Target, a COX assembly mitochondrial protein from Eurotiomycetes (possibly one domain of it): MTTTNPRYNLRNPLPLSAAQEAEVKQLYYKRVRAYCAPEIKAFAECAVNRTVTATWVCRAQRLAMNSCMIEHAKPEEEDRAREEWFASHEERRRAKLEEQERVEKRREEVIRMMREDEQRKSEAKAKAAGKSS

Starting nanobody, 114 residues, numbered sequentially along the chain rather than by an antibody scheme: QVQLVESGGGLVQAGGSLRLSCAASGSFFFFLHMGWYRQAPGKQRELVAAIDPGGRADYADSVKGRFTLSRDNAKNTVYLQMNSLKPEDTAVYYCNVDGSREYWGQGTQVTVSS

The two are predicted to dock like this:
């Protein structure tokens, strides 16, 4: 198989920038929060009408939410988030390259048309000068 | 399992300040509501302050306006800044994740003298 997947290699991972690591962390948070959406919603609903006492009054909901998040905040989920990041990153990179390619081809076409037009004008001027002489 | 290490306690005169730190292990710190509790001699353990993952904190009435709870998710650390300390604030202070019923380590002693 000549097609390797160099986008990610769990044994020898490519270095990521701090900004890229932050993006991976956000995907990781999103994945964990998705498992615990009912508990997060229950806490949010309890807290939305409470400014000072939410911490004490909504403690049961907060404990349930924290317990759910601890249960699902595992290294395997971070690995999956990293995989998701790499997959979407390649799609964004490819789309950006395709857009750049379209823009460059358009620029080259415009330049060619401009050069052809200038050449026609220069030839017409030369012919007119020769006739007037 | 969450592992927490409290530090920063000590002896201070009334009106003084201390900053407590709670360093958390593991990458899941960012998802957690964190709390500080205290237990004075002869009293029940009480919740003093709690902070959500986004940094919003709530406080017990007895410390509101004097204590500030913050978190640094890059360092997996929660800080309790205690200002205008009173002898009544004397207690052992414990950091806890509000989903962990069994973690009550040694805590950090805060003693406020008159």
């Amino acid at each position: 198989m000549t097609t390797t997947n160099p986008r990610y290699n769990l044994r020898n991972p490519l270095p990521l920038s701090a900004a890229q690591e932050a993006e991976v962390k956000q995907l990781y948070y999103k994945r964990v929060r998705a498992y615990c959406a009912p508990e997060i919603k229950a806490f949010a609903e309890c807290a939305v009408n409470r400014t000072v006492t939410a911490t004490w009054v909504c403690r049961a909901q907060r404990l349930a939410m924290n317990s759910c998040m601890i249960e699902h905040a595992k290294p395997e989920e971070e690995d999956r988030a990293r995989e998701e990041w790499f997959a979407s990153h390649e799609e964004r990179r490819r789309a950006k390259l395709e857009e750049q390619e379209r823009v460059e081809k358009r620029r080259e076409e415009v330049i060619r048309m401009m050069r052809e037009d200038e050449q026609r004008k220069s030839e017409a001027k030369a012919k007119a000068a020769g006739k007037s002489s | 399992q969450v592992q927490l290490v409290e530090s920063g306690g000590g002896l201070v005169q009334a009106g003084g300040s201390l900053r407590l730190s709670c360093a958390a292990s593991g990458s899941f710190f960012f998802f957690l509501h964190m709390g500080w509790y205290r237990q004075a001699p002869g009293k029940q353990r009480e919740l003093v302050a709690a902070i959500d993952p986004g940094g919003r904190a709530d406080y017990a009435d007895s410390v509101k306006g004097r204590f500030t709870l913050s978190r640094d998710n890059a360092k997996n650390t929660v800080y309790l800044q205690m200002n205008s300390l009173k002898p009544e604030d004397t207690a052992v202070y414990y950091c806890n994740v509000d989903g962990s019923r069994e973690y009550w380590g040694q805590g950090t002693q805060v003693t406020v003298s008159s």

The site considered was a mostly helical surface of the target, spanning Lys25 to Glu78 and including loop residues Thr51, Val52 and Ala73. All structures and effects were computed, and none was measured by experiment. The starting nanobody could not be placed reliably on the target, and it served as the initial best design so far.

Against the starting design, Ser27Trp + Leu32Thr was predicted to give a poorer binder. The mutations added a large aromatic ring to CDR1 and replaced a leucine with a smaller, polar residue. Neither model had a dependable orientation, so contacts could not explain the loss.

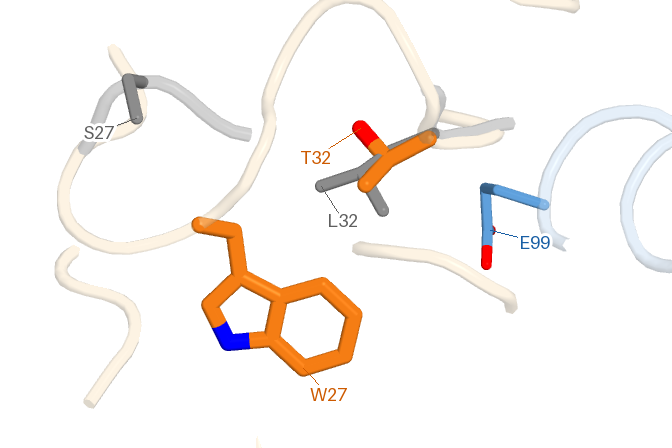
Ser27Trp + Leu32Thr near target Glu99, with the old binder laid onto the new pose, old side chains in gray, new ones in orange and target residues in blue. Each close-up shows one of several predicted models, with close polar atoms joined by dashes; only those that persist from model to model count as bonds in the text.

With Phe30Asp + Asp98Phe, the modelled complex weakened. This candidate effectively moved a negative charge from CDR3 to CDR1 and an aromatic ring the other way. Its placement remained uncertain, and the two effects could not be separated.

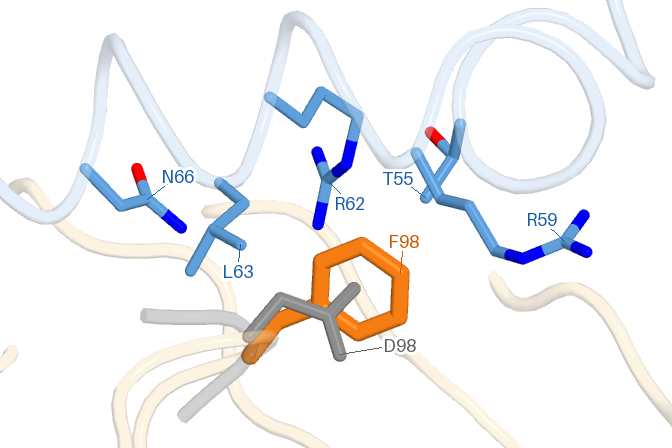
Asp98Phe with target Thr55, Arg59, Arg62, Leu63 and Asn66.

The Leu32Asn + Gly99Ser candidate showed a loss of predicted affinity. It put a polar amide in place of the CDR1 leucine and gave a flexible CDR3 position a side chain, without settling the binding mode.

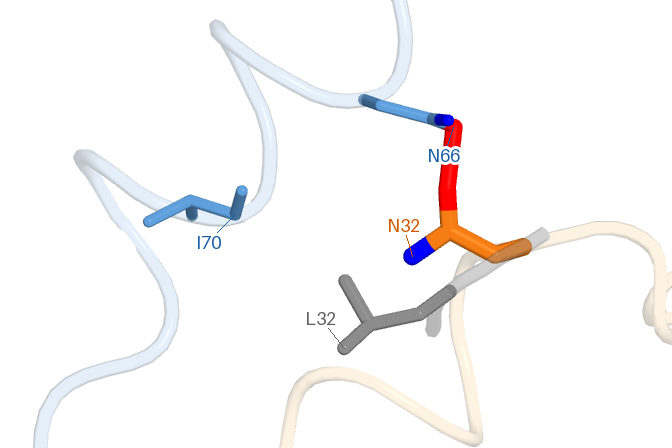
Leu32Asn with target Asn66 and Ile70.

Compared with the best design so far, Leu32Ser + Val97Ile was expected to bind less well. The CDR3 mutation added only a methylene group, whereas the CDR1 mutation removed most of a hydrophobic side chain. No trustworthy contacts were available to tell which mattered.

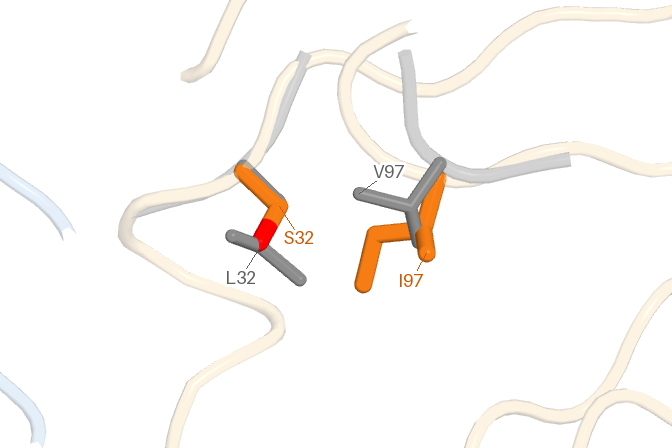
Leu32Ser + Val97Ile, with the old binder laid onto the new pose and no target residue close enough to be drawn.

After Phe28Ile, the computed complex was about as stable as before. Exchanging an aromatic for an aliphatic side chain kept this CDR1 position hydrophobic and left the pose unresolved. The mutation was not carried forward.

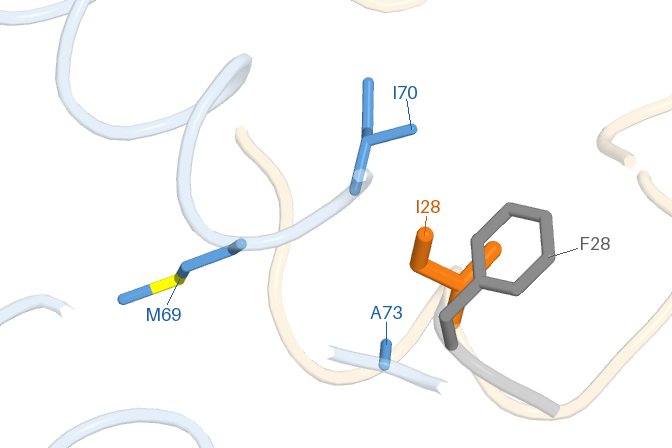
Phe28Ile with target Met69, Ile70 and Ala73.

For Phe31Tyr + Leu32Ser, predicted affinity fell. Both mutations introduced hydroxyl groups into the hydrophobic run of CDR1, and the nanobody still lacked a credible position on the target.

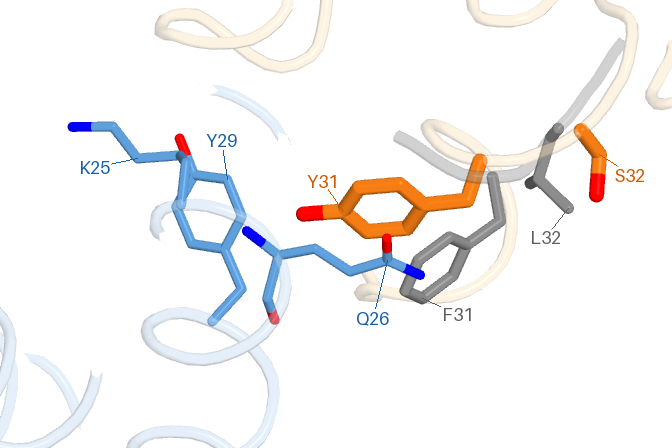
Phe31Tyr + Leu32Ser near target Lys25, Gln26 and Tyr29, with the old binder laid onto the new pose.

Relative to the starting design, Leu32Gln was predicted to make a weaker binder. Although the model offered no reliable contacts, this single mutation suggested that a polar amide was a poor substitute for leucine here.

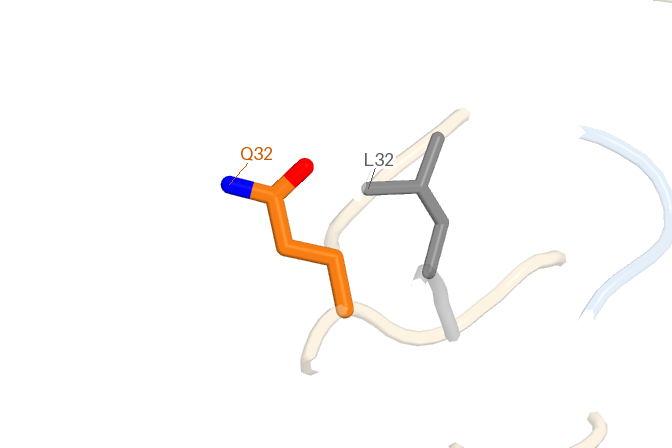
Leu32Gln, with the old binder laid onto the new pose and no target residue within drawing range.

Leu32His weakened the modelled complex, whose geometry also stayed uncertain. Like the threonine, asparagine, serine and glutamine tried at this position, histidine is more polar than leucine, so the results were consistent with a preference for an aliphatic side chain.

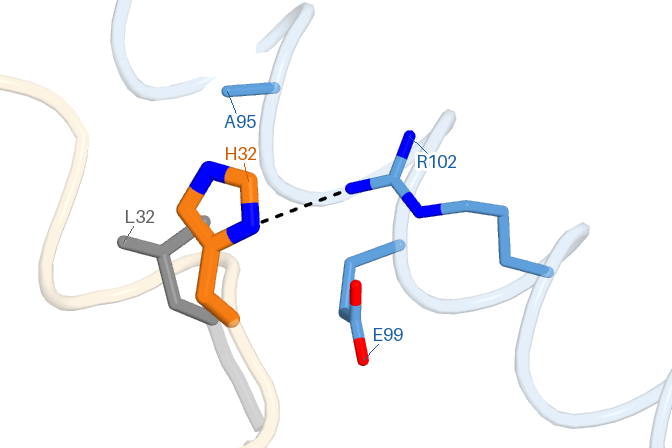
Leu32His near target Ala95, Glu99 and Arg102, with the old binder laid onto the new pose.

The Asp58Val + Gly99Phe candidate lost predicted affinity. It replaced a CDR2 charge with a branched hydrophobic group and added a ring to CDR3. The extra nonpolar surface did not yield a well-defined interface.

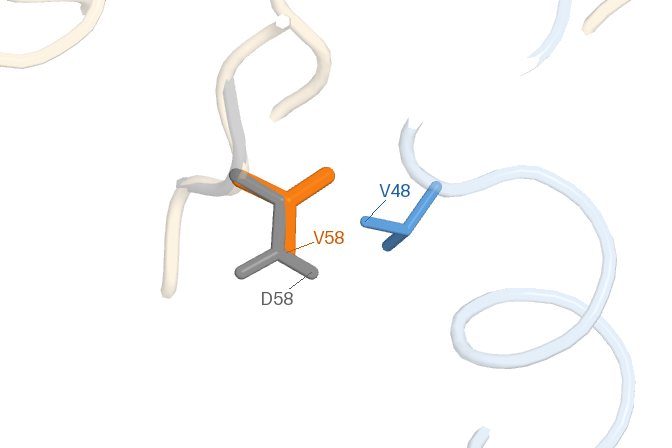
Asp58Val near target Val48, with the old binder laid onto the new pose.

Against the best design so far, Asp58Asn was expected to leave a poorer binder. Asparagine kept the size of aspartate without its charge, so neutralizing this position was not helpful in itself. The pose was too uncertain to show why.

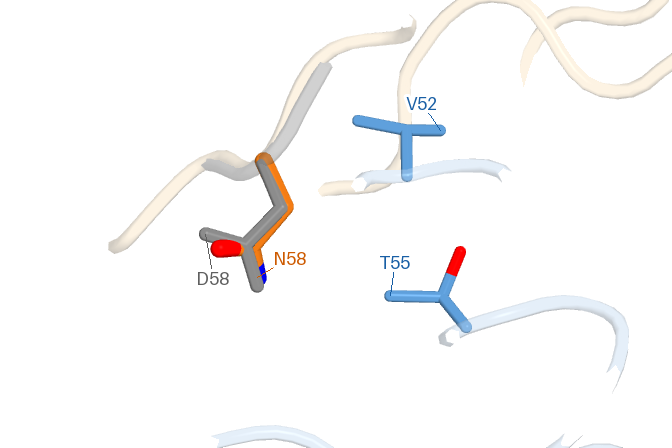
Asp58Asn near target Val52 and Thr55, with the old binder laid onto the new pose.

With Phe31Ile + His33Tyr, the computed complex became weaker. CDR1 received a beta-branched side chain at one position and a larger ring at the other, and again no firm contacts emerged. The starting sequence remained the best design so far.

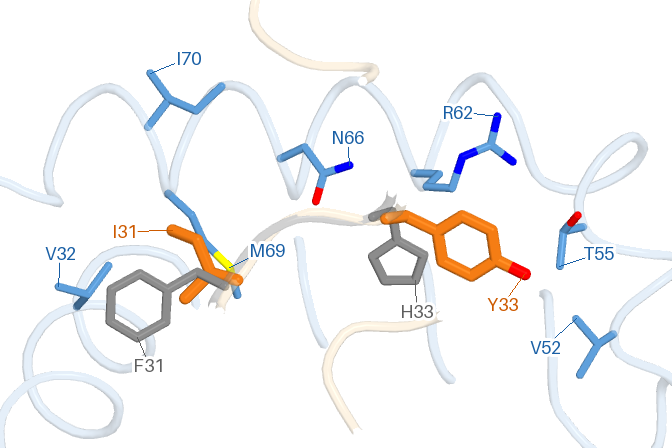
Phe31Ile + His33Tyr with target residues including Val32, Arg62, Asn66, Met69 and Ile70.

The Phe30Gly + Phe31Leu candidate showed a large gain in predicted affinity. Where the contacts of the two phenylalanines had been undefined, CDR1 now had a credible seat on the target. The backbone of Gly30 formed a hydrogen bond with target Tyr29, and Leu31 lay against target Tyr29, Val32, Arg33 and Met69. Removing the ring at position 30 may have let the main chain approach the helix, while leucine plausibly suited a patch of nonpolar side chains and the aliphatic stem of an arginine. Neither mutation was tested alone, so the gain belonged to the pair, and both were carried forward.

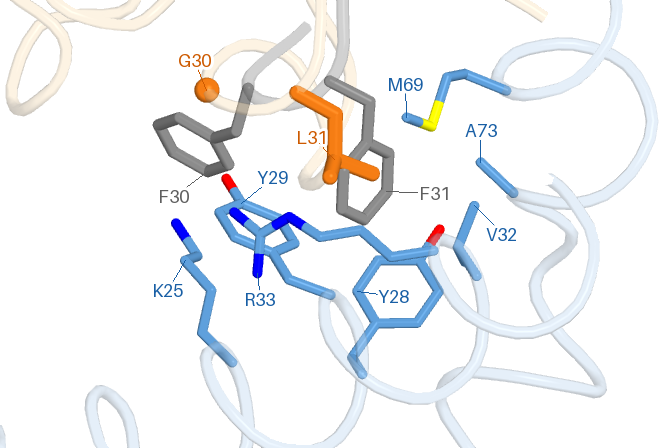
Phe30Gly + Phe31Leu with target residues including Tyr29, Val32, Arg33 and Met69.

Compared with that design, Ser100Leu was predicted to give a better binder. Like the serine before it, the CDR3 leucine only grazed target Ile70, and the contact changes lay elsewhere. Binder Val97 came to rest on target Asn66, and binder Asp98 on target Leu63. At the same time, Asp98 lost its backbone hydrogen bond to Asn66, and binder Phe28 moved off target Tyr28. A repositioning of CDR3 may have contributed, but these mixed changes did not clearly explain the gain. Leu100 was retained in the best design so far.

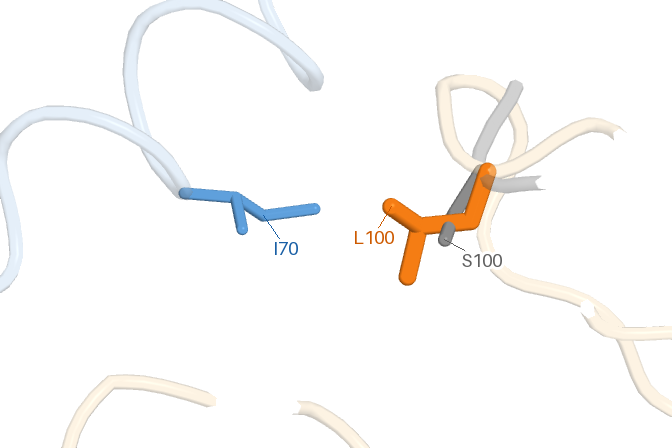
Ser100Leu with target Ile70.

Owing to Leu31Ile + Asp58Arg, the modelled complex weakened sharply. Leu31 had filled the patch around target Val32 and Met69, and Asp58 had both packed against and hydrogen bonded to target Thr55. After the mutations, the nanobody could no longer be placed reliably. Isoleucine branches closer to the backbone than leucine, and arginine is longer than aspartate and opposite in charge, so either could have disrupted the fit.

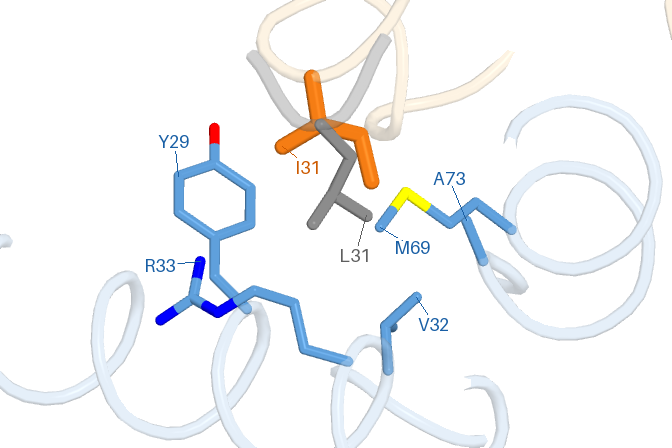
Leu31Ile with target Tyr29, Val32, Arg33, Met69 and Ala73.

For Leu32Tyr + Tyr59Trp, the loss of predicted affinity was large. Leu32 had contacted target Asn66 and Ile70, whereas Tyr32 lay on Met69 and Ile70. In CDR2, Trp59 made only marginal contact with target Trp56, as the tyrosine had. Binder Phe28 regained target Tyr28, and binder Asp98 its backbone bond to Asn66. However, binder Ser27 lost its hydrogen bonds to target Tyr29 and Glu78, binder Asp58 lost its bond to Thr55, and binder Arg101 came close to the like charge of target Arg59. The larger rings may have shifted the nanobody away from its polar partners, although neither mutation could be singled out.

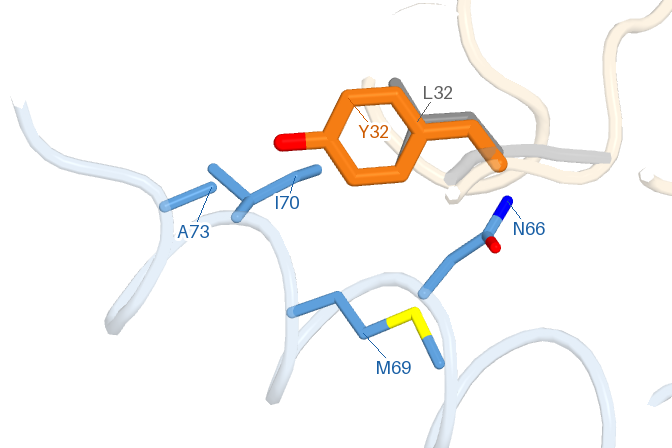
Leu32Tyr with target Asn66, Met69, Ile70 and Ala73.

Against the best design so far, Asp58Trp was predicted to leave a much poorer binder. The aspartate's hydrogen bond to target Thr55 gave way to one with the backbone of Thr51, and the indole spread over target Val52, Ala54 and Thr55. Elsewhere, binder Asp98 lost contact with target Leu63. Broader local contact thus did not mean a better design, possibly because the bulky ring strained the fit of the remaining interface.

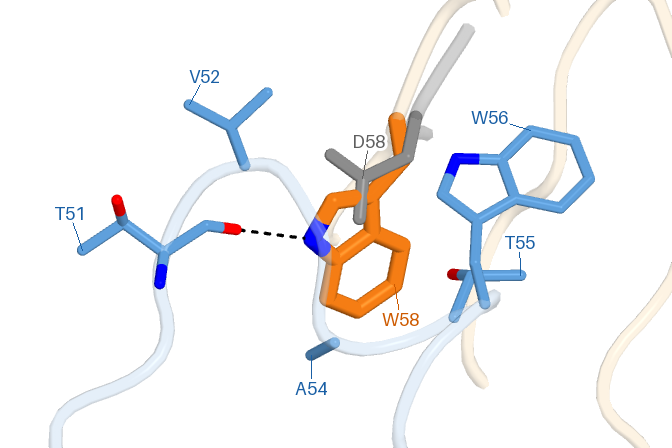
Asp58Trp with target Thr51, Val52, Ala54, Thr55 and Trp56.

With Asp58Gly, the computed complex strengthened. The aspartate's packing on target Thr55 disappeared, but Gly58 kept a hydrogen bond to that residue through its backbone. Binder Phe28 gained contact with target Tyr28 and Ile70, and binder His33 with target Asn66, while Asp98 left target Leu63. Valine, asparagine, arginine and tryptophan had all appeared at position 58 in poorer candidates, although valine and arginine came with other mutations. Having no side chain here may therefore have allowed a closer approach that seated CDR1 better. The mutation was kept.

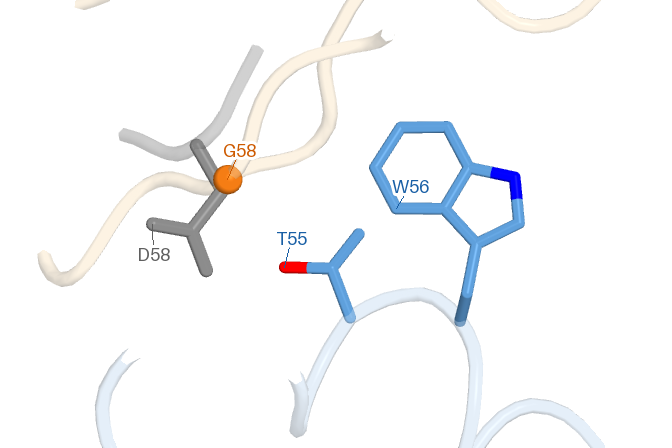
Asp58Gly with target Thr55 and Trp56.

The best design overall combined Phe30Gly + Phe31Leu + Asp58Gly + Ser100Leu. It was predicted to bind far better than the starting nanobody, with moderate confidence in the modelled interface.

Final sequence: QVQLVESGGGLVQAGGSLRLSCAASGSFFGLLHMGWYRQAPGKQRELVAAIDPGGRAGYADSVKGRFTLSRDNAKNTVYLQMNSLKPEDTAVYYCNVDGLREYWGQGTQVTVSS

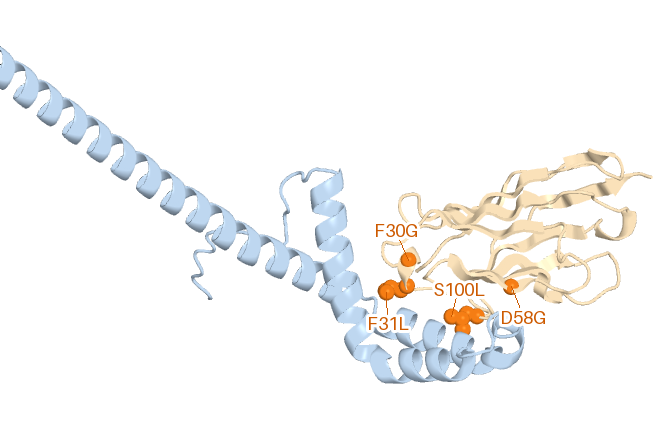
The whole final complex, with the target in pale blue, the binder in pale orange and side chains that differ from the start as orange spheres.

The predictions favored a binder whose CDR1 combined hydrophobic packing with close backbone contact. Leucine at position 31 covered target Tyr29, Val32, Arg33 and Met69, next to a glycine at position 30 whose backbone bonded to Tyr29. Ser27 added hydrogen bonds to target Tyr29 and Glu78. Phe28 lay on target Tyr28, Ile70 and Ala73, and Leu32 on Ile70, while His33 packed against target Phe43, Arg62, Met65 and Asn66 and made a backbone bond to Asn66.

In CDR3, the final model paired the acidic Asp98 with target Arg62 in a salt bridge and its backbone with Asn66. Nonpolar Val97 and Leu100 also rested on Asn66, and Tyr103 on Ile70. Glycine was favored at position 58, bonding through its backbone to target Thr55, while framework Leu47 and Ala60 packed against target Trp56. Many of these residues were never varied alone, so their roles rested on the modelled contacts.

The predictions argued against polar replacements for Leu32 and against bulk at position 58. Less certainly, because the mutations came in pairs, they also disfavored isoleucine at position 31 and tyrosine at position 32. Overall, they favored leucines on the target's nonpolar patches and glycines where the binder's main chain met its helices.